Mutations in a minibinder against a luciferase-like monooxygenase

The target is a luciferase-like monooxygenase from Phyllobacterium leguminum, possibly a single domain of it.

Target sequence: MDGRFVYPNNIEALAQQAAGWRHARRMLGLDDGVFISAFHLDLADDPHENPTPRRFGARIGRNPLIEHLRALERAGVNHLALLLRPCRRPLPEVIAELAEEVLPHFGKPVSGAHRQEQLSE

Starting binder: SYRLRVRIYNNPDNPMIVFEFRNEDSSLYIQIVVDAEDFKGMTDEEREFARELAEILISSPGFKSFSKEYDEEIEDEDFSDFIDDFDDFDDFD

In silico complex, binder last:
Amino acid sequence: MDGRFVYPNNIEALAQQAAGWRHARRMLGLDDGVFISAFHLDLADDPHENPTPRRFGARIGRNPLIEHLRALERAGVNHLALLLRPCRRPLPEVIAELAEEVLPHFGKPVSGAHRQEQLSE
Amino acid sequence: SYRLRVRIYNNPDNPMIVFEFRNEDSSLYIQIVVDAEDFKGMTDEEREFARELAEILISSPGFKSFSKEYDEEIEDEDFSDFIDDFDDFDDFD
Repeated sequence: MDGRFVYPNNIEALAQQAAGWRHARRMLGLDDGVFISAFHLDLADDPHENPTPRRFGARIGRNPLIEHLRALERAGVNHLALLLRPCRRPLPEVIAELAEEVLPHFGKPVSGAHRQEQLSE
Repeated sequence: SYRLRVRIYNNPDNPMIVFEFRNEDSSLYIQIVVDAEDFKGMTDEEREFARELAEILISSPGFKSFSKEYDEEIEDEDFSDFIDDFDDFDDFD
């Protein structure tokens, strides 16, 4: 599996980089590969806090973070490193919040049928 | 199936703890990378700290509903090529 890392950038730039790289790969008869980037995450206490830009990421609440991760996914990013650098909150708190509230959005749910049953209760 | 792997990278210049999610059907793989600047080697205390962080992650209700399988693996690999050389993933000379 071939991959390409690019430095963090705005969504439009990343989408153009991913599309260009995959176009070149298709011209060579290769598969789509893995497009890799990073995000330096300073997770805010306020889940709604709008991003405050940092060099390679942001201080950001979990809800805008989820929206940003979705935008990265739609731009063609397949693999993202969330670097907790800087991280003002205690690591156990941040890791728990990511596991409970963020990561489930990106690890496909077990079944939509189970979700429908839970909602109907 | 979903898997969690915990790796401790003992690079003197940039030591890290990496929590890798592996989801066969996910269109986005997410790694959570923790700065481990205070790690100086692979002592029992450093391994215990990495396990403590992994335990918090695997014990959260959100992770349990997300993951069907868990493998904890602490590896003594140099991770510098992965983080410092992300651009080298595409190099197949």

Every structure and binding outcome described here is a computational prediction, not a measurement.

1. The L57M/P61V/F63Y mutant is predicted to bind about as strongly as the parent sequence, here the starting binder. Methionine, hydrophobic like leucine, keeps position 57 against target I95 and A99. Binder V61 loses the proline's contact with target E100 and Y63 finds no steady partner, so neither seems an anchor in this pose.

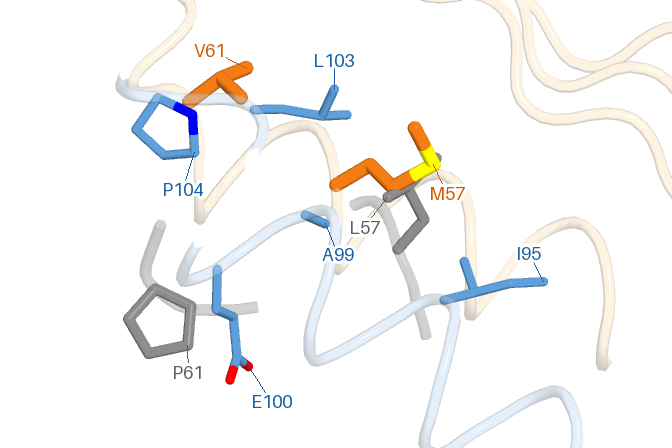
L57M and P61V near target I95, A99 and E100, with old side chains gray, new ones orange and target residues blue. Each close-up shows one of several predicted models, with close polar atoms joined by dashes; the text counts only contacts that most of the models share.

2. Predicted binding after I32L/F89Y/D90M is on par with the parent sequence. Binder L32 stays among leucines, exchanging target L84 for L82 while keeping L98. In a shifted pose, Y89 reaches target F5, H40, F56 and L83, and M90 meets L83, without evident benefit.

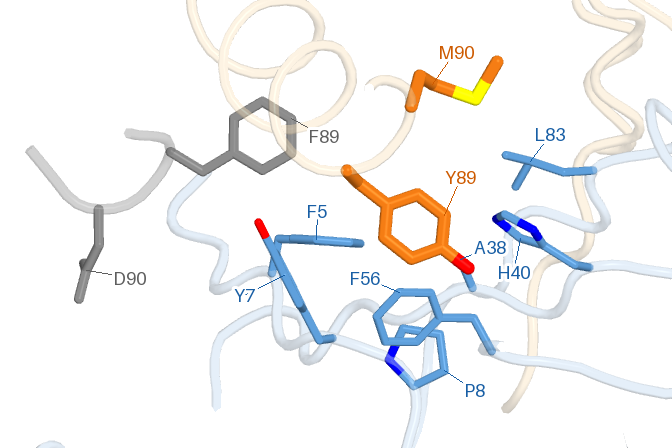
F89Y and D90M near target F5, H40, F56 and L83, with the old binder laid onto the new pose.

3. L53A/P61M/G62Y yields a binder expected to grip about as firmly as its parent. Binder positions 53 and 61 lose their contacts with target P92, I95 and E100, while Y62 hydrogen-bonds to the backbone of target L103 and P104. Gains and losses may cancel.

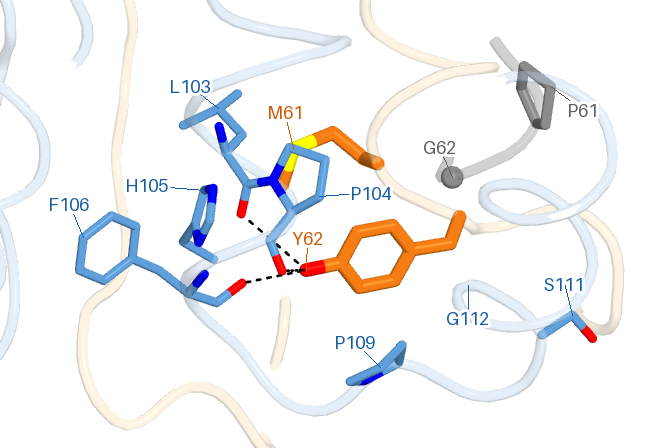
G62Y and P61M near target L103, P104 and P109, with the old binder laid onto the new pose.

4. E20D/Q31A/D38N is predicted to improve binding and becomes the parent sequence. Position 31 lies in the binder's third strand, which pairs with a target strand. Alanine gives up glutamine's hydrogen bond to target H79 but keeps the backbone bonds to L80 and L82. Binder D20 only grazes the target, and N38 has no steady contact. A smaller residue at 31 may let the strands settle together, although no mutant isolates it.

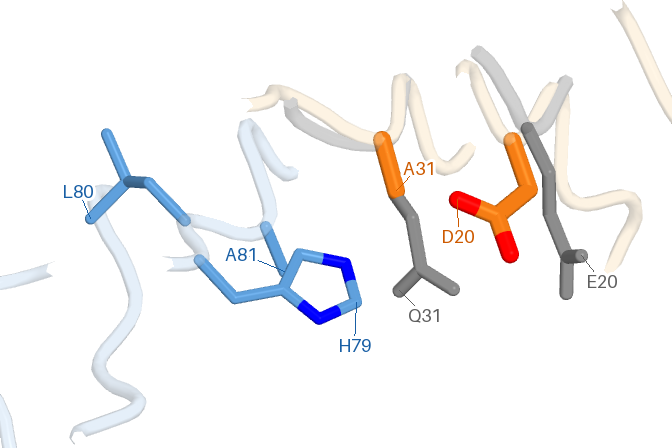
Q31A and E20D beside target H79, L80 and A81.

5. For L28Q/I32W/D85Q, the predicted change in binding is a decrease, and no reliable complex emerges. In the parent, binder L28 nestles among target L69, E73, V77, N78, H79 and F106, and I32 meets target L84 and L98, whereas D85 is peripheral. Burying a polar glutamine or accommodating a bulky tryptophan could each be responsible.

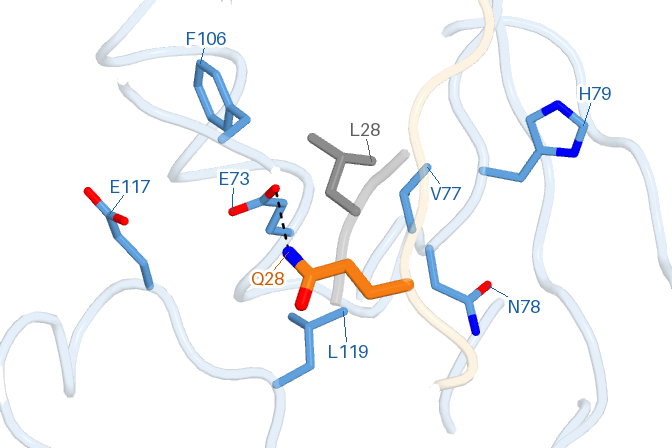
L28Q with target E73, V77, N78, H79 and F106.

6. The L28F/F92I/D93I mutant has about the same predicted affinity as its parent. Binder F28 keeps most of leucine's partners, including target V77 and F106, suggesting that this pocket accepts another large hydrophobic group. In the binder's tail, I92 gains target F5 and I93 makes only glancing contacts.

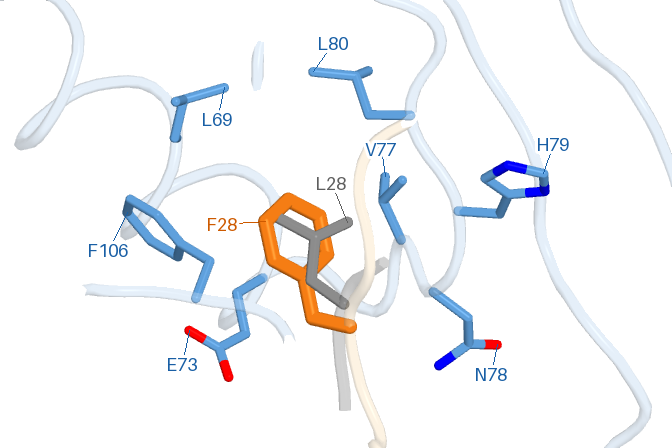
L28F among target E73, V77, L80 and F106.

7. Modelled binding after R3L/Y29S/F39H/G62A is better, and this mutant becomes the parent sequence. Binder S29 preserves the strand pairing with target N78 and L80 and adds a backbone hydrogen bond to H79. Binder A62 rests on target P104, which glycine only brushed, while L3 and H39 have no steady partners. Closer strand pairing and a firmer second helix are both plausible explanations.

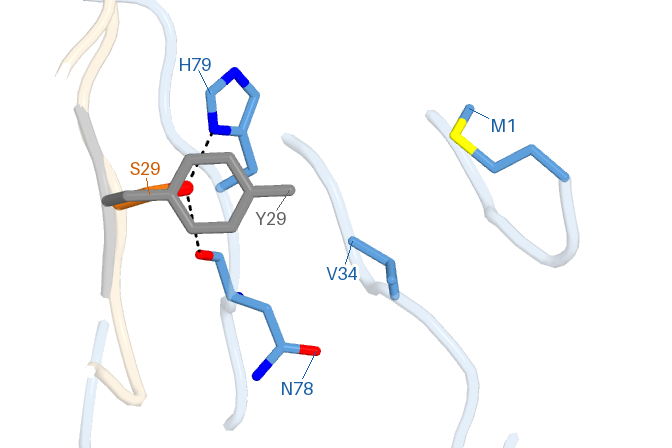
Y29S beside target N78 and H79.

8. A31I/L53F/F63V/D87Y yields a binder predicted to grip far less firmly. Binder V63 loses phenylalanine's contacts with target A99, L103 and P104, Y87 loses the salt bridge to target R85, and F53 no longer reaches target L91. Binder I31 adds contact with target A81 but may crowd the paired strands. The blame cannot be apportioned.

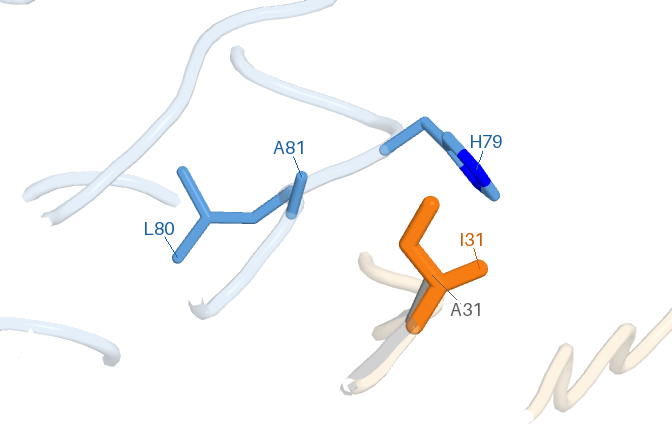
A31I beside target H79, L80 and A81.

9. E46P/L53I/F63L is expected to strengthen binding and becomes the parent sequence. Binder L63 holds target A99, L103 and P104 as phenylalanine did, so reach may matter more here than aromaticity. Binder I53 keeps target L91 and I95 but drops P92, and P46 stays off the interface. These contacts do not clearly explain the gain.

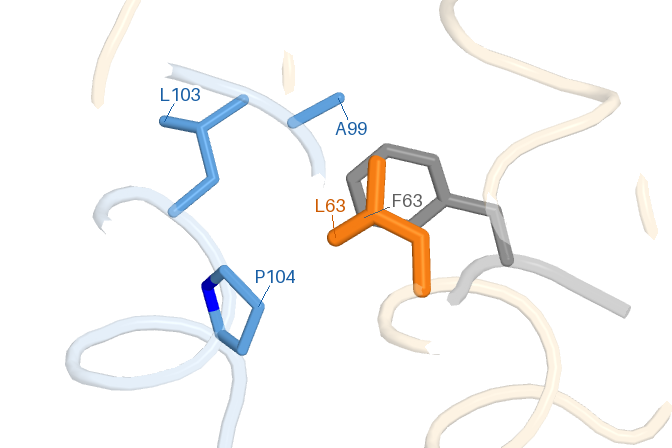
F63L against target A99, L103 and P104.

10. The predicted change for D20S/A31F/I32W/F86V is a large decrease, with no dependable binding pose. Two bulky rings enter the binder's pairing strand, where I32 had fitted against target L84, I95 and L98. Binder F86 had covered target A81 and L83, while D20 was marginal. Both mutants carrying I32W lose their pose, which suggests crowding without proving it.

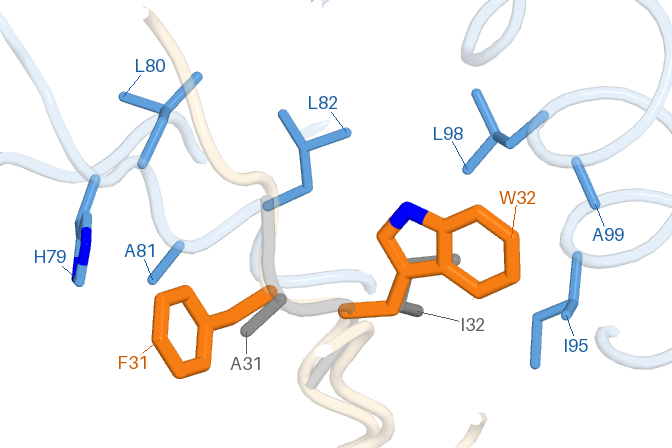
I32W and A31F near target L80, A81, L82, I95 and L98.

11. The D25E/S27P/A62D mutant is predicted to bind about as well as its parent. Binder P27 lacks serine's hydrogen bond to target E73 but retains the backbone bond to N78, so the hydroxyl appears dispensable. Binder E25 remains marginal, and position 62 moves from target E100 to P104.

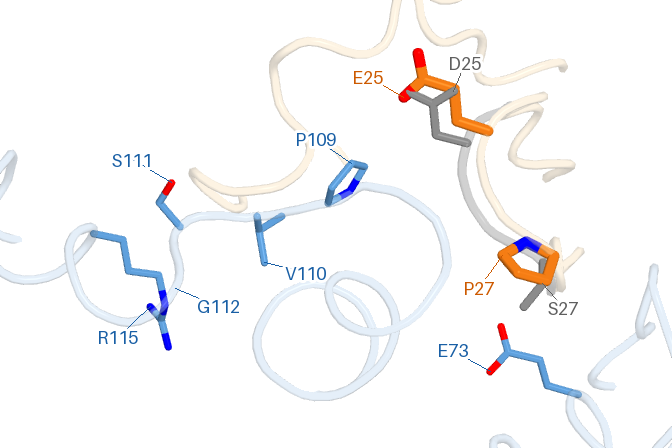
S27P and D25E near target E73, P109 and V110.

12. Computed binding after I30S/A31F/F66V is worse than the parent's. Binder S30 keeps target L82 but loses L103 and F106, and V66 loses the ring's contacts with target P104 and G107 through P109. Binder F31 gains target I36 and H79 through A81, apparently without making up for the lost hydrophobic burial.

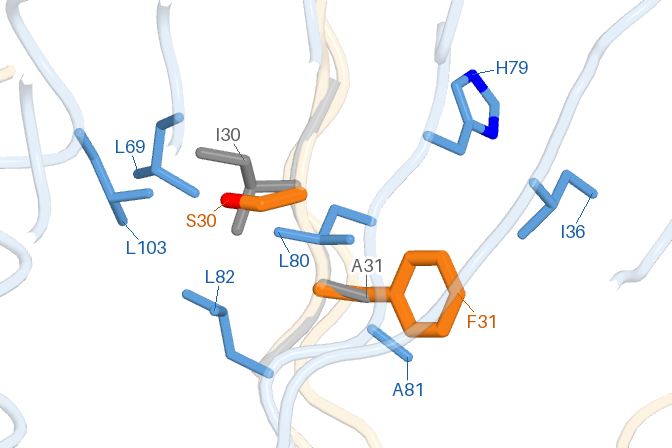
A31F and I30S near target I36, H79, A81, L82 and L103.

13. A31L/I53L/D85E/D90G yields a binder expected to hold the target less firmly. Binder L31 adds contact with target A81, but S29 loses its backbone bond to target H79. Binder L53 trades target I95 for P92, E85 stays on target F5, and G90 loses only a glancing contact. Every mutant that enlarges A31 is predicted to bind worse, though always with other mutations present.

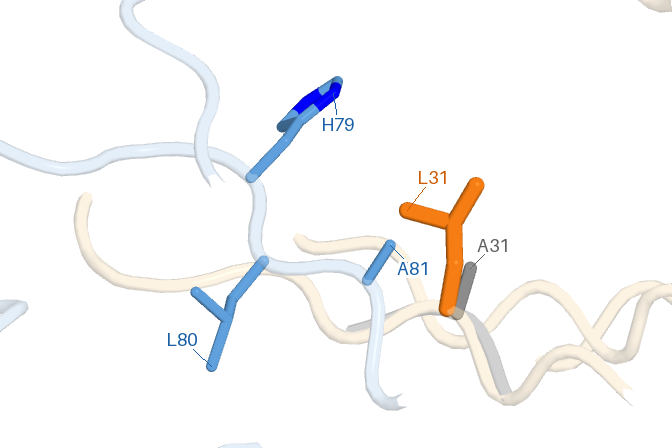
A31L beside target H79, L80 and A81.

14. F21L/E24L/F92N is predicted to leave binding essentially unchanged. Binder L21 still meets target L103, which apparently needs no aromatic partner here. Binder L24 has no steady contact, and N92 gives up target Y7 at little evident cost.

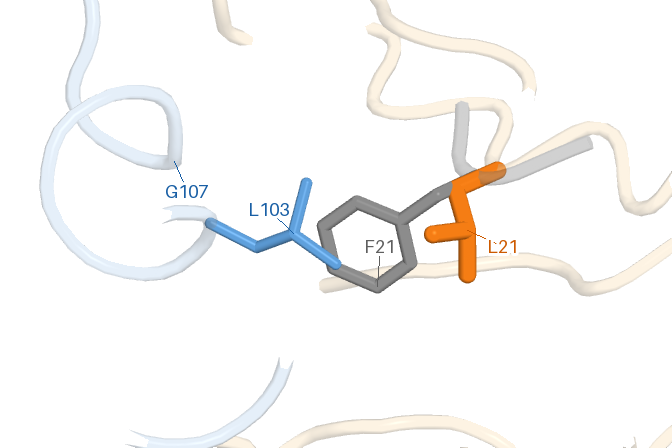
F21L near target L103 and G107.

15. For S1H/L57M/F89L/F92Y, the computed change in binding is negligible. Binder M57 keeps target I95 and adds A99, while H1 stays off the interface. Binder L89 moves from target P8, A38 and L83 toward F5, retaining Y7, and Y92 lets go of target Y7. The tail again seems tolerant of rearrangement.

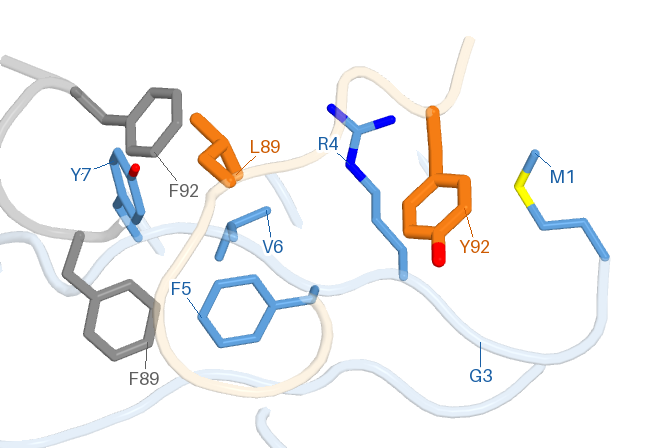
F89L and F92Y near target F5 and Y7, with the old binder laid onto the new pose.

16. The F21L/S27A/L28V/D93S mutant is predicted to bind more weakly than its parent. Binder V28 retains only target E73 from leucine's pocket. Binder A27 loses its hydrogen bonds, L21 scarcely reaches target L103, and S93 loses the salt bridge to target R55. Since F21L and the loss of the S27 hydroxyl were tolerated in other mutants, the underfilled pocket is a likely contributor.

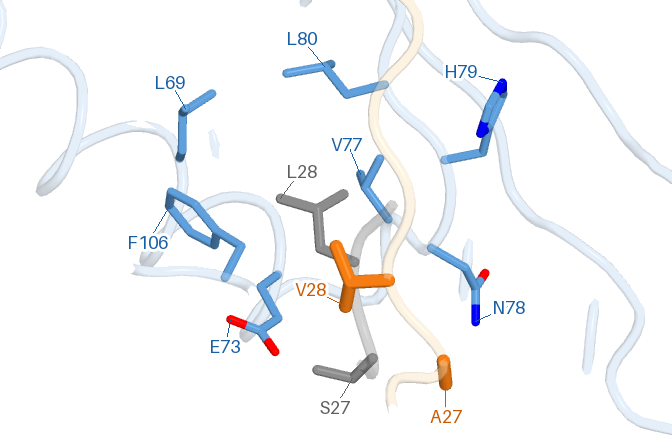
L28V and S27A near target L69, E73, V77, N78 and F106.

The best design is mutant 9, which carries E20D, Q31A, D38N, R3L, Y29S, F39H, G62A, E46P, L53I and F63L. It is predicted to bind far better than the starting binder, with a confidently modelled interface.

Final binder: SYLLRVRIYNNPDNPMIVFDFRNEDSSLSIAIVVDAENHKGMTDEPREFAREIAEILISSPALKSFSKEYDEEIEDEDFSDFIDDFDDFDDFD

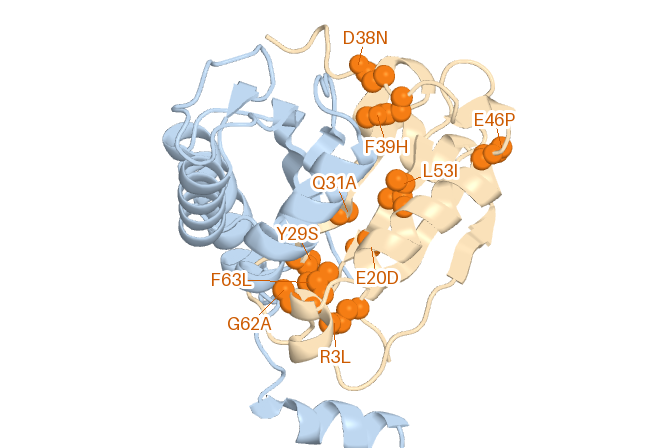
The final complex, with the target pale blue, the binder pale orange and side chains that differ from the start as orange spheres.

The predictions favor a binder strand, residues 29 to 33, whose backbone pairs with target N78 through L84. Along it they favor small side chains at 29 and 31, and isoleucine-sized hydrophobic ones at 30 and 32 to cover target L82, L84, L98, L103 and F106. Just before the strand, leucine or phenylalanine at 28 suits the pocket around target V77 and F106; just after it, binder D35 forms a salt bridge with target R85.

On the binder's helices, the favored design places aliphatic residues at 53, 56 and 57 against target L91 through A96, leucine at 63 against target A99, L103 and P104, and phenylalanine at 66 over target P104 through P109. Extra contacts from the tail bring no clear predicted gain. With the caveat that the mutations came in groups, the predictions argue against a short or polar residue at 28, enlarging A31, tryptophan at 32, serine at 30, and valine at 63 or 66.